Mutating an antibody Fv against a Shewanella oxidoreductase

The target, an SDR family NAD(P)-dependent oxidoreductase from Shewanella: MTHTNISTSQHKVAIVTGASRGIGAATAKLLGAQGYSVCVNYHKQLQAAEQVVNDIKSAGGQAIAIQADVSKEVDVVRLFAETAQQLGVVTHLVNNVGVLFTQSKLVDMSLARFNRVMNTNASSCFLCCREAIKTMQAGSAIVNVSSAASRSGAPNEYIPVQLQSAGFRAA

The starting Fv, heavy and light variable domains: VH: EVQLQQSGPELVKPGASVKISCKASGYVFTNFGYNWMKQSPEKSLEWIGEINAKNGATTDNQKFKAKATLTVDKSSSTAYMQLKSLTSEDSAVYYCARGNFNYWGQGTSVTVSS VL: DIVLTQSPASLAVSLGQRATISCRASESLLLRAYDQLQWYQQKPGQPPKVLIYAGYFLQSGVPARFSGSGSGTDFSLNIHPVEEDDIAMYFCQQLKSFPFTFGGGTKLEIK

In silico complex, binder last:
């Protein structure tokens, strides 16, 4: 893959996970405006993801949308390979996938639901980071998004926010 | 829609030069490299080289270094390949392709006849 | 230069059966985590069209009856079931090292 792209003047290619809405969508649009070619990853919300892509293109940028469940290894491997095929070697990763149970309080969350949130977030981060590192060169970056709610103390978003904040630093 | 439109067929005499164009549309031209291929009448495919549309840097197949010169014009979103000192062995279909070869031009037939 | 050897050069297959085309590389095509091999279909008068990239990933818009397998130096393109629309030339290409090189091609025909 590295030899099949512009090897000496490679433009910046970013994958933003969970980018159909919220912070992920905003990040994808900002990167597009800064000249990155952007992969808008989504799991289920195709129309929202396509709107983000169209917004980037309307502003003169370049983007694609790719469906992938980033908690699944096969999906992550495909996400990176397809992005590289369509846009070029991936240089930047924004890990933004987290399952947020907005309006949920900690005392109302079952142990099974807590474990599902933990496994999904940890697997997504690990798998995406591992794939990104395979292609990283000087000037590449990985950014792991933590939710602003843990820093503001939002009670209905306790579990995903606290665990993401404890587990992440930008590379 | 991503599209690469090549210039039309060329019928030329030995010793002449031709310049084949590959005009890009539907995407940001300078975000990609552009590859050029030769397909002989026997259908074998050979890679000629790649040019970086942002800075004009090339990576050439040594076999074609003296034959082919690759250039780009950013303002018209067009990649070019010039073939010089043509002989009958240069008669072929020539293709341009973007990046990882997922989009190809329609091909340009070059026929060198005395 | 990396040499790609395709076999067979010509293949005749009945409708609905499986066609298998082999591509063997003179050295491993693995670079980092991906095999740097692409498969192409070329119909008469048309440019090549990517079917499979990075060894086994199906290009968007290509029917699932096409699949790629193999790793390292030995790769296969499978077509199952073969349909009349599949009459074409098929090429493999390595993208690991300059100069990029192609296999000699395989002509698929229907019996």
């Amino acid at each position: 893959m590295t030899h099949t792209n512009i090897s000496t003047s490679q433009h910046k290619v970013a994958i933003v996970t969970g980018a159909s809405r919220g912070i992920g969508a905003a990040t994808a649009k900002l990167l597009g405006a800064q000249g990155y070619s952007v992969c808008v990853n989504y799991h289920k919300q195709l129309q929202a993801a396509e709107q983000v892509v169209n917004d980037i293109k309307s502003a003169g940028g370049q983007a694609i949308a790719i469906q992938a469940d980033v908690s699944k290894e096969v999906d992550v491997v495909r996400l990176f390979a397809e992005t590289a095929q369509q846009l070029g070697v991936v240089t930047h990763l924004v890990n933004n996938v987290g399952v947020l149970f907005t309006q949920s309080k900690l005392v109302d969350m079952s142990l099974a639901r807590f474990n599902r949130v933990m496994n999904t977030n940890a697997s997504s981060c690990f798998l995406c980071c591992r794939e990104a590192i395979k292609t990283m060169q000087a000037g590449s970056a990985i950014v792991n998004v933590s939710s602003a709610a843990s820093r503001s103390g939002a009670p209905n978003e306790y579990i995903p926010v606290q665990l993401q904040s404890a587990g992440f630093r930008a590379a | 829609e991503v599209q690469l439109q090549q210039s039309g067929p060329e019928l030329v005499k030995p010793g002449a030069s031709v310049k084949i164009s590959c005009k890009a549309s539907g995407y940001v031209f300078t975000n990609f490299g552009y590859n050029w291929m030769k397909q002989s009448p026997e259908k074998s495919l050979e890679w000629i080289g790649e040019i970086n549309a942002k800075n004009g840097a090339t990576t050439d197949n040594q076999k074609f270094k003296a034959k082919a010169t690759l250039t780009v014009d950013k303002s018209s979103s067009t990649a070019y390949m010039q073939l010089k000192s043509l002989t009958s062995e240069d008669s072929a279909v020539y293709y341009c392709a973007r990046g990882n070869f997922n989009y190809w031009g329609q091909g340009t037939s070059v026929t060198v006849s005395s | 230069d990396i040499v790609l050897t395709q076999s067979p050069a010509s293949l005749a297959v009945s409708l609905g059966q499986r066609a298998t085309i082999s591509c063997r590389a003179s050295e491993s095509l693995l670079l980092r985590a991906y095999d740097q091999l692409q498969w192409y279909q070329q119909k008469p008068g048309q440019p090549p069209k990517v079917l499979i990239y990075a060894g086994y990933f199906l290009q968007s818009g290509v029917p699932a009856r096409f699949s790629g397998s193999g790793s390292g130096t030995d790769f296969s393109l499978n077509i199952h079931p073969v349909e009349e629309d599949d009459i074409a030339m098929y090429f493999c290409q390595q993208l690991k090292s300059f100069p990029f090189t192609f296999g000699g091609g395989t002509k698929l025909e229907i019996k």

The site spanned the target's N-terminal residues, a patch around H11, S37 and Q62, a helix running through V77–L87, and the helical residues E131 and K134. Heavy CDR-H1 met the patch, CDR-H3 hydrogen-bonded to the backbone of target A84–Q86, and the light chain covered the helices and reached target H3. Numbering is sequential along each chain, and antibody residues are labelled heavy or light. All structures and binding effects described here are computed predictions, not measurements.

1. Heavy R98→N/heavy N102→S/light F98→Y scored far below the starting design. In CDR-H3, heavy R98 and N102 had hydrogen-bonded to the backbone of target Q86 and Q85, while light F98 in CDR-L3 only grazed target H3. The mutant could not be placed reliably on the target. The shorter heavy side chains may have fallen short of the backbone, though no single mutation could be blamed.

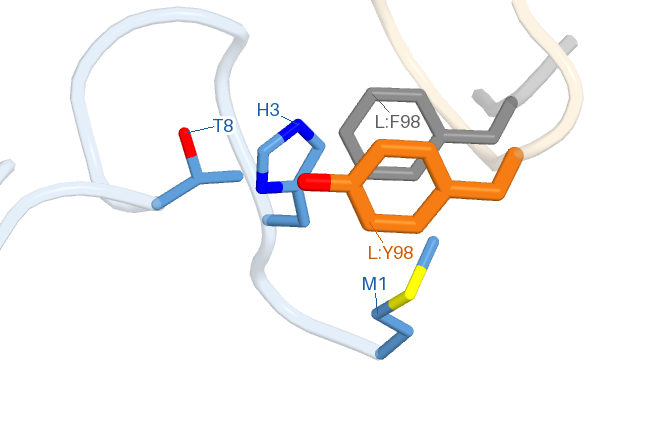
Light F98→Y near target M1, H3 and T8, with the old side chain gray, the new one orange and target residues blue. In every panel, a dashed line is a polar contact in that particular model; only those that persist from model to model count as bonds in the text.

2. With heavy K54→Y/light Y53→W/light F57→W, predicted affinity fell sharply from that of the starting design. Light Y53, a framework residue, had rested against target A81, E82 and Q85, and light F57 in CDR-L2 against V77, R78 and A81. Heavy K54 in CDR-H2 had merely brushed target H11. No dependable binding mode emerged, perhaps because two bulky indoles crowded a helix face already covered by smaller rings.

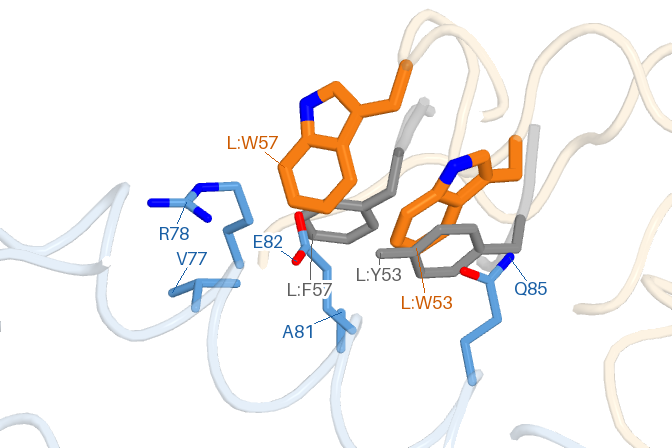
Light Y53→W/light F57→W beside target V77, R78, A81, E82 and Q85.

3. Heavy N31→F/light Y56→S was predicted to be beneficial and replaced the start as the best design so far. In CDR-H1, heavy N31 had lain against target H11 and hydrogen-bonded to H11, S37 and Q62. Phenylalanine gave up those bonds and packed against target H11, G35 and Q62. Since glycine has no side chain, G35 plausibly offered room for a flat ring. Light position 56 in CDR-L2 made no lasting contact either way, so the ring was the likelier contributor, although it was not tested alone.

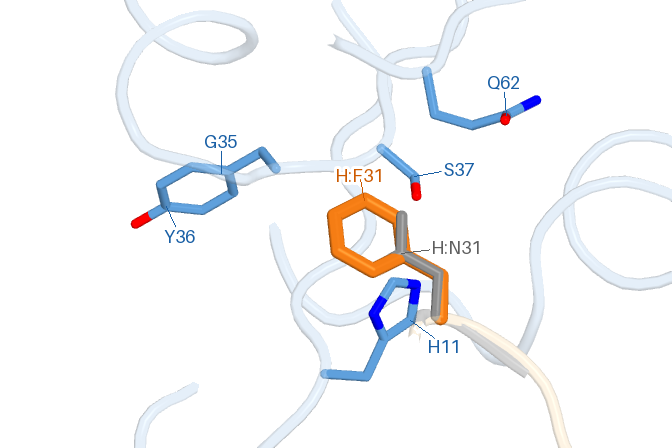
Heavy N31→F among target H11, G35, Y36, S37 and Q62.

4. Computed binding went down steeply with heavy V28→T alone. This CDR-H1 valine had made a backbone hydrogen bond to target Q62. Threonine still hydrogen-bonded to Q62, but nearby heavy F31 lost its contact with target G35. The two side chains are similar in shape, so the new hydroxyl may have drawn the loop into a less favorable position.

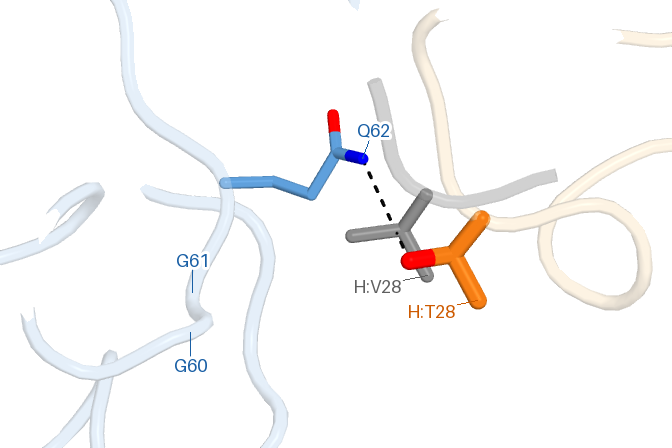
Heavy V28→T next to target G60, G61 and Q62.

5. Heavy F31→L/light Y34→R was predicted to be highly damaging. Leucine kept the contacts with target H11 and Q62 but missed G35. In CDR-L1, arginine replaced the tyrosine's hydrogen bond to target E131 with a salt bridge and leaned on target F80. The Fv also shifted, bringing heavy N52 against target Q10 and hydrogen-bonding light K96 and S97 to the backbone of target N5 and H3. These attractive-looking additions apparently did not repay the loss of two rings and the original fit.

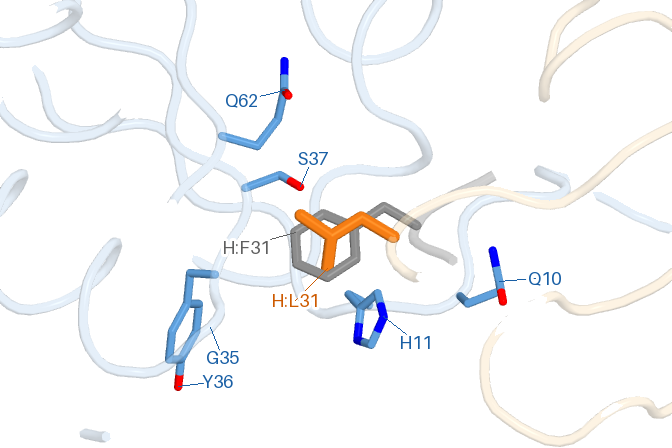
Heavy F31→L with target Q10, H11, G35, Y36, S37 and Q62.

6. Heavy F31→N/light Y34→M scored well below the best design so far. The mutant removed the ring lying on target H11, G35 and Q62 as well as the tyrosine bonded to target E131, and its placement was uncertain. Asparagine at heavy 31 had been compatible with the starting complex, which cast more suspicion on methionine, a side chain with no hydroxyl to offer the glutamate.

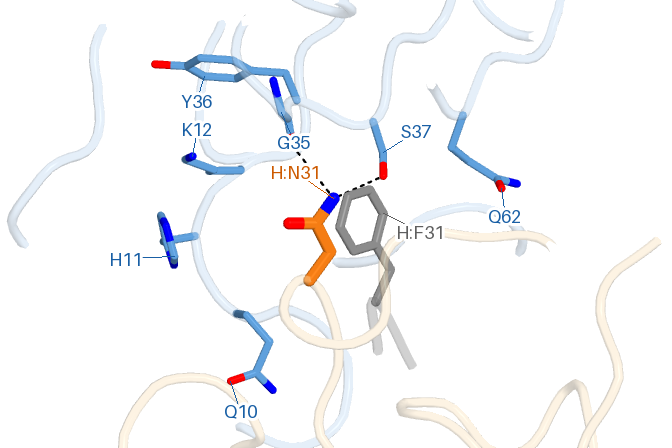
Heavy F31→N alongside target Q10, H11, K12, G35, Y36, S37 and Q62.

7. Heavy E50→W/heavy I51→S, both in CDR-H2, was predicted to be neutral and was not kept. Heavy E50 had only skimmed target N5 and I6, whereas tryptophan settled against I6. Neither residue at heavy 51 engaged the target consistently. The added hydrophobic contact may have been worth little, or may have been offset by losing the isoleucine.

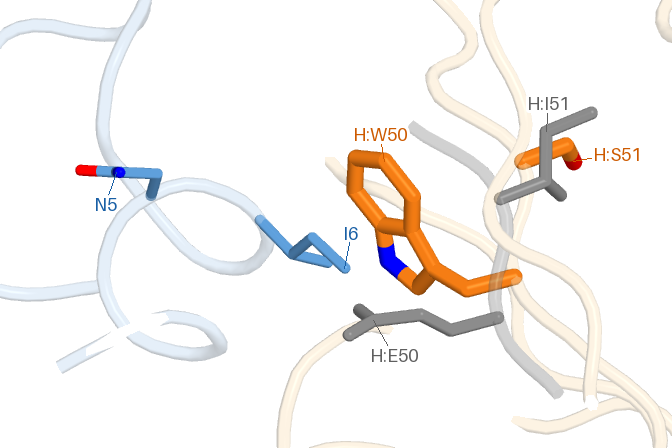
Heavy E50→W/heavy I51→S near target N5 and I6.

8. Predicted affinity dropped heavily for heavy R98→Y/light Y53→E. The arginine had bonded to the backbone of target Q86 and the tyrosine had covered target A81, E82 and Q85, but the mutant yielded no trustworthy complex. A glutamate close to target E82 could have been repelled, and tyrosine is a poor substitute for arginine's flexible hydrogen-bond donor. Both positions had also changed in earlier low-scoring mutants, always in combination.

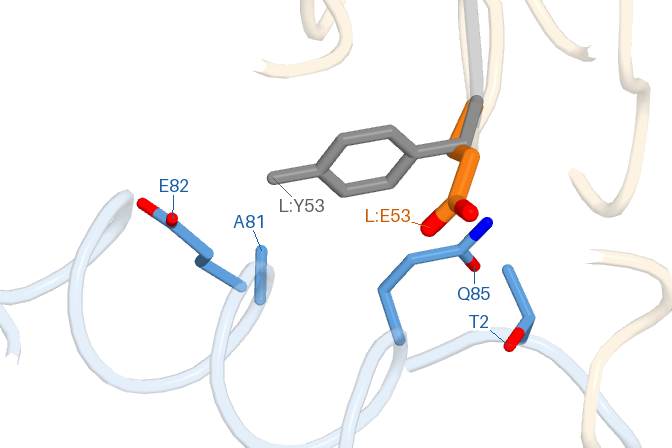
Light Y53→E, laid onto the earlier design's pose, with target T2, A81, E82 and Q85.

9. Light A33→Q/light Y34→D was predicted to be strongly deleterious. These CDR-L1 neighbors had packed on target K134 and hydrogen-bonded to target E131, respectively. The new contacts could not be determined with confidence. Aspartate would have put a negative charge near the glutamate while removing the ring, a plausible cost, though the larger glutamine may also have mattered.

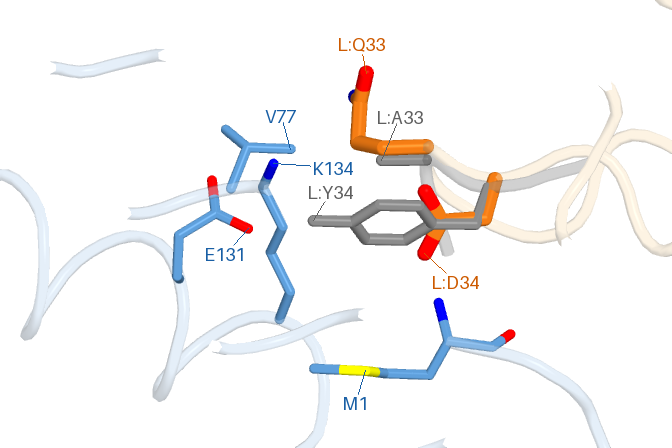
Light A33→Q/light Y34→D, laid onto the earlier design's pose, with target M1, V77, E131 and K134.

10. For heavy Y27→I/heavy N102→F/light F98→Y, computed binding went far down. Heavy Y27 in CDR-H1 and light F98 had made only glancing contact with target Q62 and H3, and the mutant found no convincing orientation. Phenylalanine's side chain could not reproduce the hydrogen bond from heavy N102 to the backbone of target Q85. However, mutant 1 had also paired a change there with light F98→Y, so their effects remained entangled.

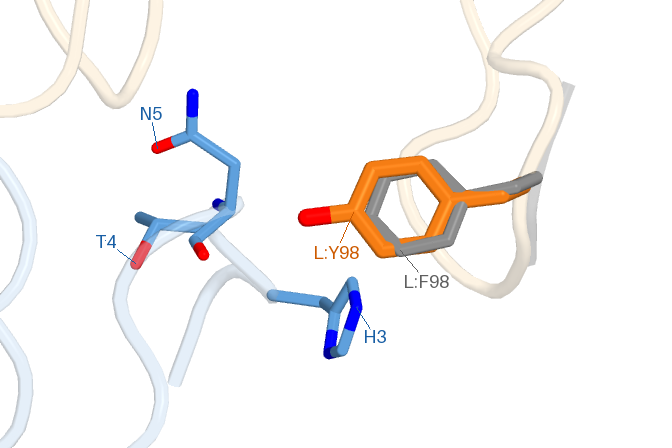
Light F98→Y, laid onto the earlier design's pose, with target H3, T4 and N5.

11. Predicted affinity rose with heavy N100→R, which was carried forward. In the preceding design, this CDR-H3 asparagine had packed on target Q85 and hydrogen-bonded to its backbone. Arginine retained the packing without that bond. The gain belonged to this single mutation, but the contacts did not explain it. A longer reach or a positive charge near the helix's C-terminal end might have helped.

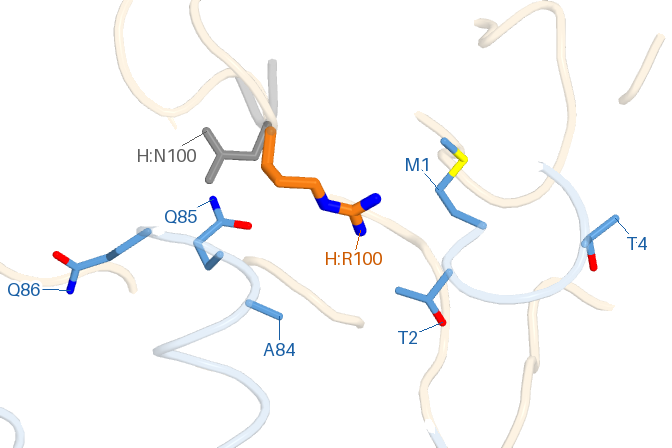
Heavy N100→R with target M1, T2, T4, A84, Q85 and Q86.

12. Heavy F31→L/heavy G33→R/heavy R100→K scored below the best design so far. As in mutant 5, leucine touched target H11 and Q62 but not G35. Heavy position 33 in CDR-H1 had no persistent target contact before or after. Lysine packed on target Q85 as arginine had, yet light Q59 lost its hydrogen bond to that glutamine. Either lost contact could have contributed to the decline.

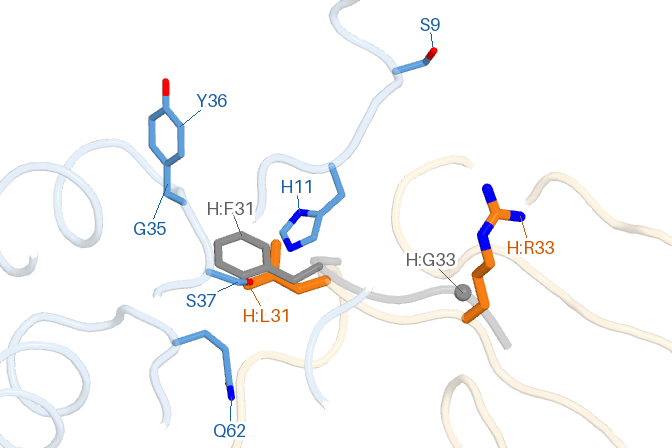
Heavy F31→L/heavy G33→R with target S9, H11, G35, Y36, S37 and Q62.

13. Heavy G99→R/light A33→G/light S56→Y was predicted to be advantageous and became the best design so far. Heavy 99 in CDR-H3 and light 56 had lacked stable target contacts. Now the arginine lightly touched target N5 and the restored tyrosine grazed target V77, while light G33 gave up alanine's contact with target K134. The clearest addition was indirect, a hydrogen bond from heavy R100 to target Q85. A subtle rearrangement of CDR-H3 could have been responsible, but none of the mutations was isolated.

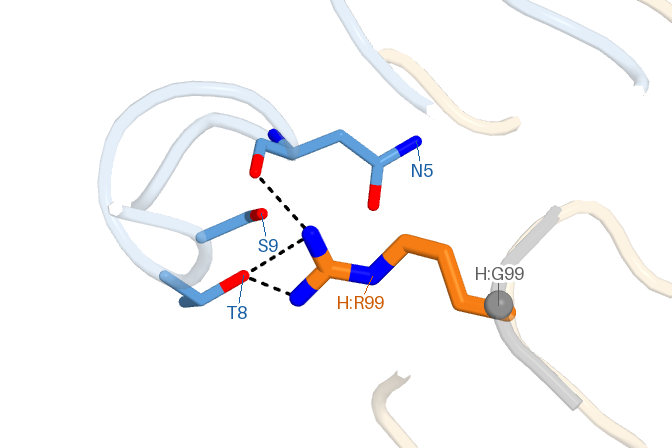
Heavy G99→R near target N5, T8 and S9.

14. With heavy V28→D/heavy E50→V/light Y34→K, predicted affinity fell a long way. Heavy V28 had made its backbone bond to target Q62, heavy E50 had no regular contact, and light Y34 had packed on target V77 and A81 while bonding to E131. No credible complex was obtained. Lysine, like arginine earlier, offered a charge complementary to E131, suggesting that charge alone could not replace the ring. The polar residue at heavy 28 also echoed mutant 4.

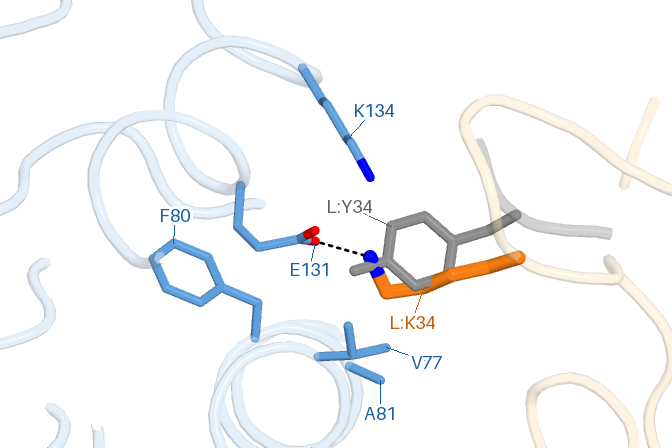
Light Y34→K with target V77, F80, A81, E131 and K134.

The best design overall was mutant 13, which scored far above the start and had a moderately confident predicted interface. It carried heavy N31→F/heavy G99→R/heavy N100→R/light A33→G, with light 56 back at its original tyrosine.

Its sequence: VH: EVQLQQSGPELVKPGASVKISCKASGYVFTFFGYNWMKQSPEKSLEWIGEINAKNGATTDNQKFKAKATLTVDKSSSTAYMQLKSLTSEDSAVYYCARRRFNYWGQGTSVTVSS VL: DIVLTQSPASLAVSLGQRATISCRASESLLLRGYDQLQWYQQKPGQPPKVLIYAGYFLQSGVPARFSGSGSGTDFSLNIHPVEEDDIAMYFCQQLKSFPFTFGGGTKLEIK

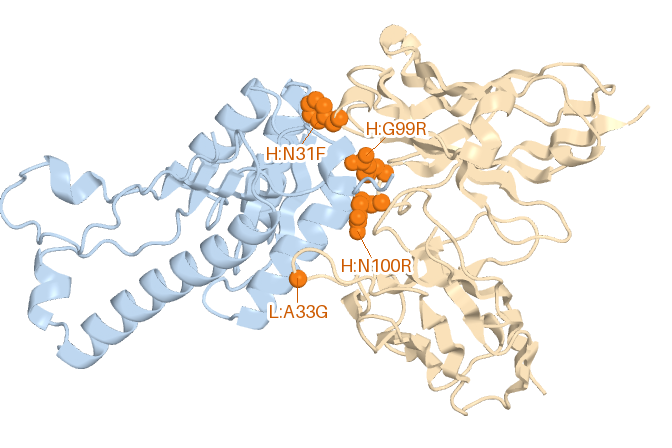
The final complex, with the target pale blue, the Fv pale orange and side chains that differ from the start as orange spheres.

Against this target, the predictions favored aromatic packing on either side of a polar cluster around target Q85. At the H11/G35/Q62 patch, that meant phenylalanine at heavy 31, accompanied by heavy F32 on target Q62 and L87 and by valine at heavy 28. Along the V77–E82 helix face, it meant light Y34, Y53 and F57, with the tyrosine at 34 also hydrogen-bonding to target E131. Target Q85 and Q86 were met by hydrogen-bonding side chains at heavy R98, R100 and N102 and light Q38 and Q59.

The predictions argued against polar residues at heavy 28, leucine at heavy 31, nonaromatic residues at light 34, tryptophans at light 53 and 57, glutamate at light 53, and replacing heavy R98 or N102. Only the threonine at heavy 28 and the arginine at heavy 100 were tested alone, so the other preferences remained inferences from combined mutations.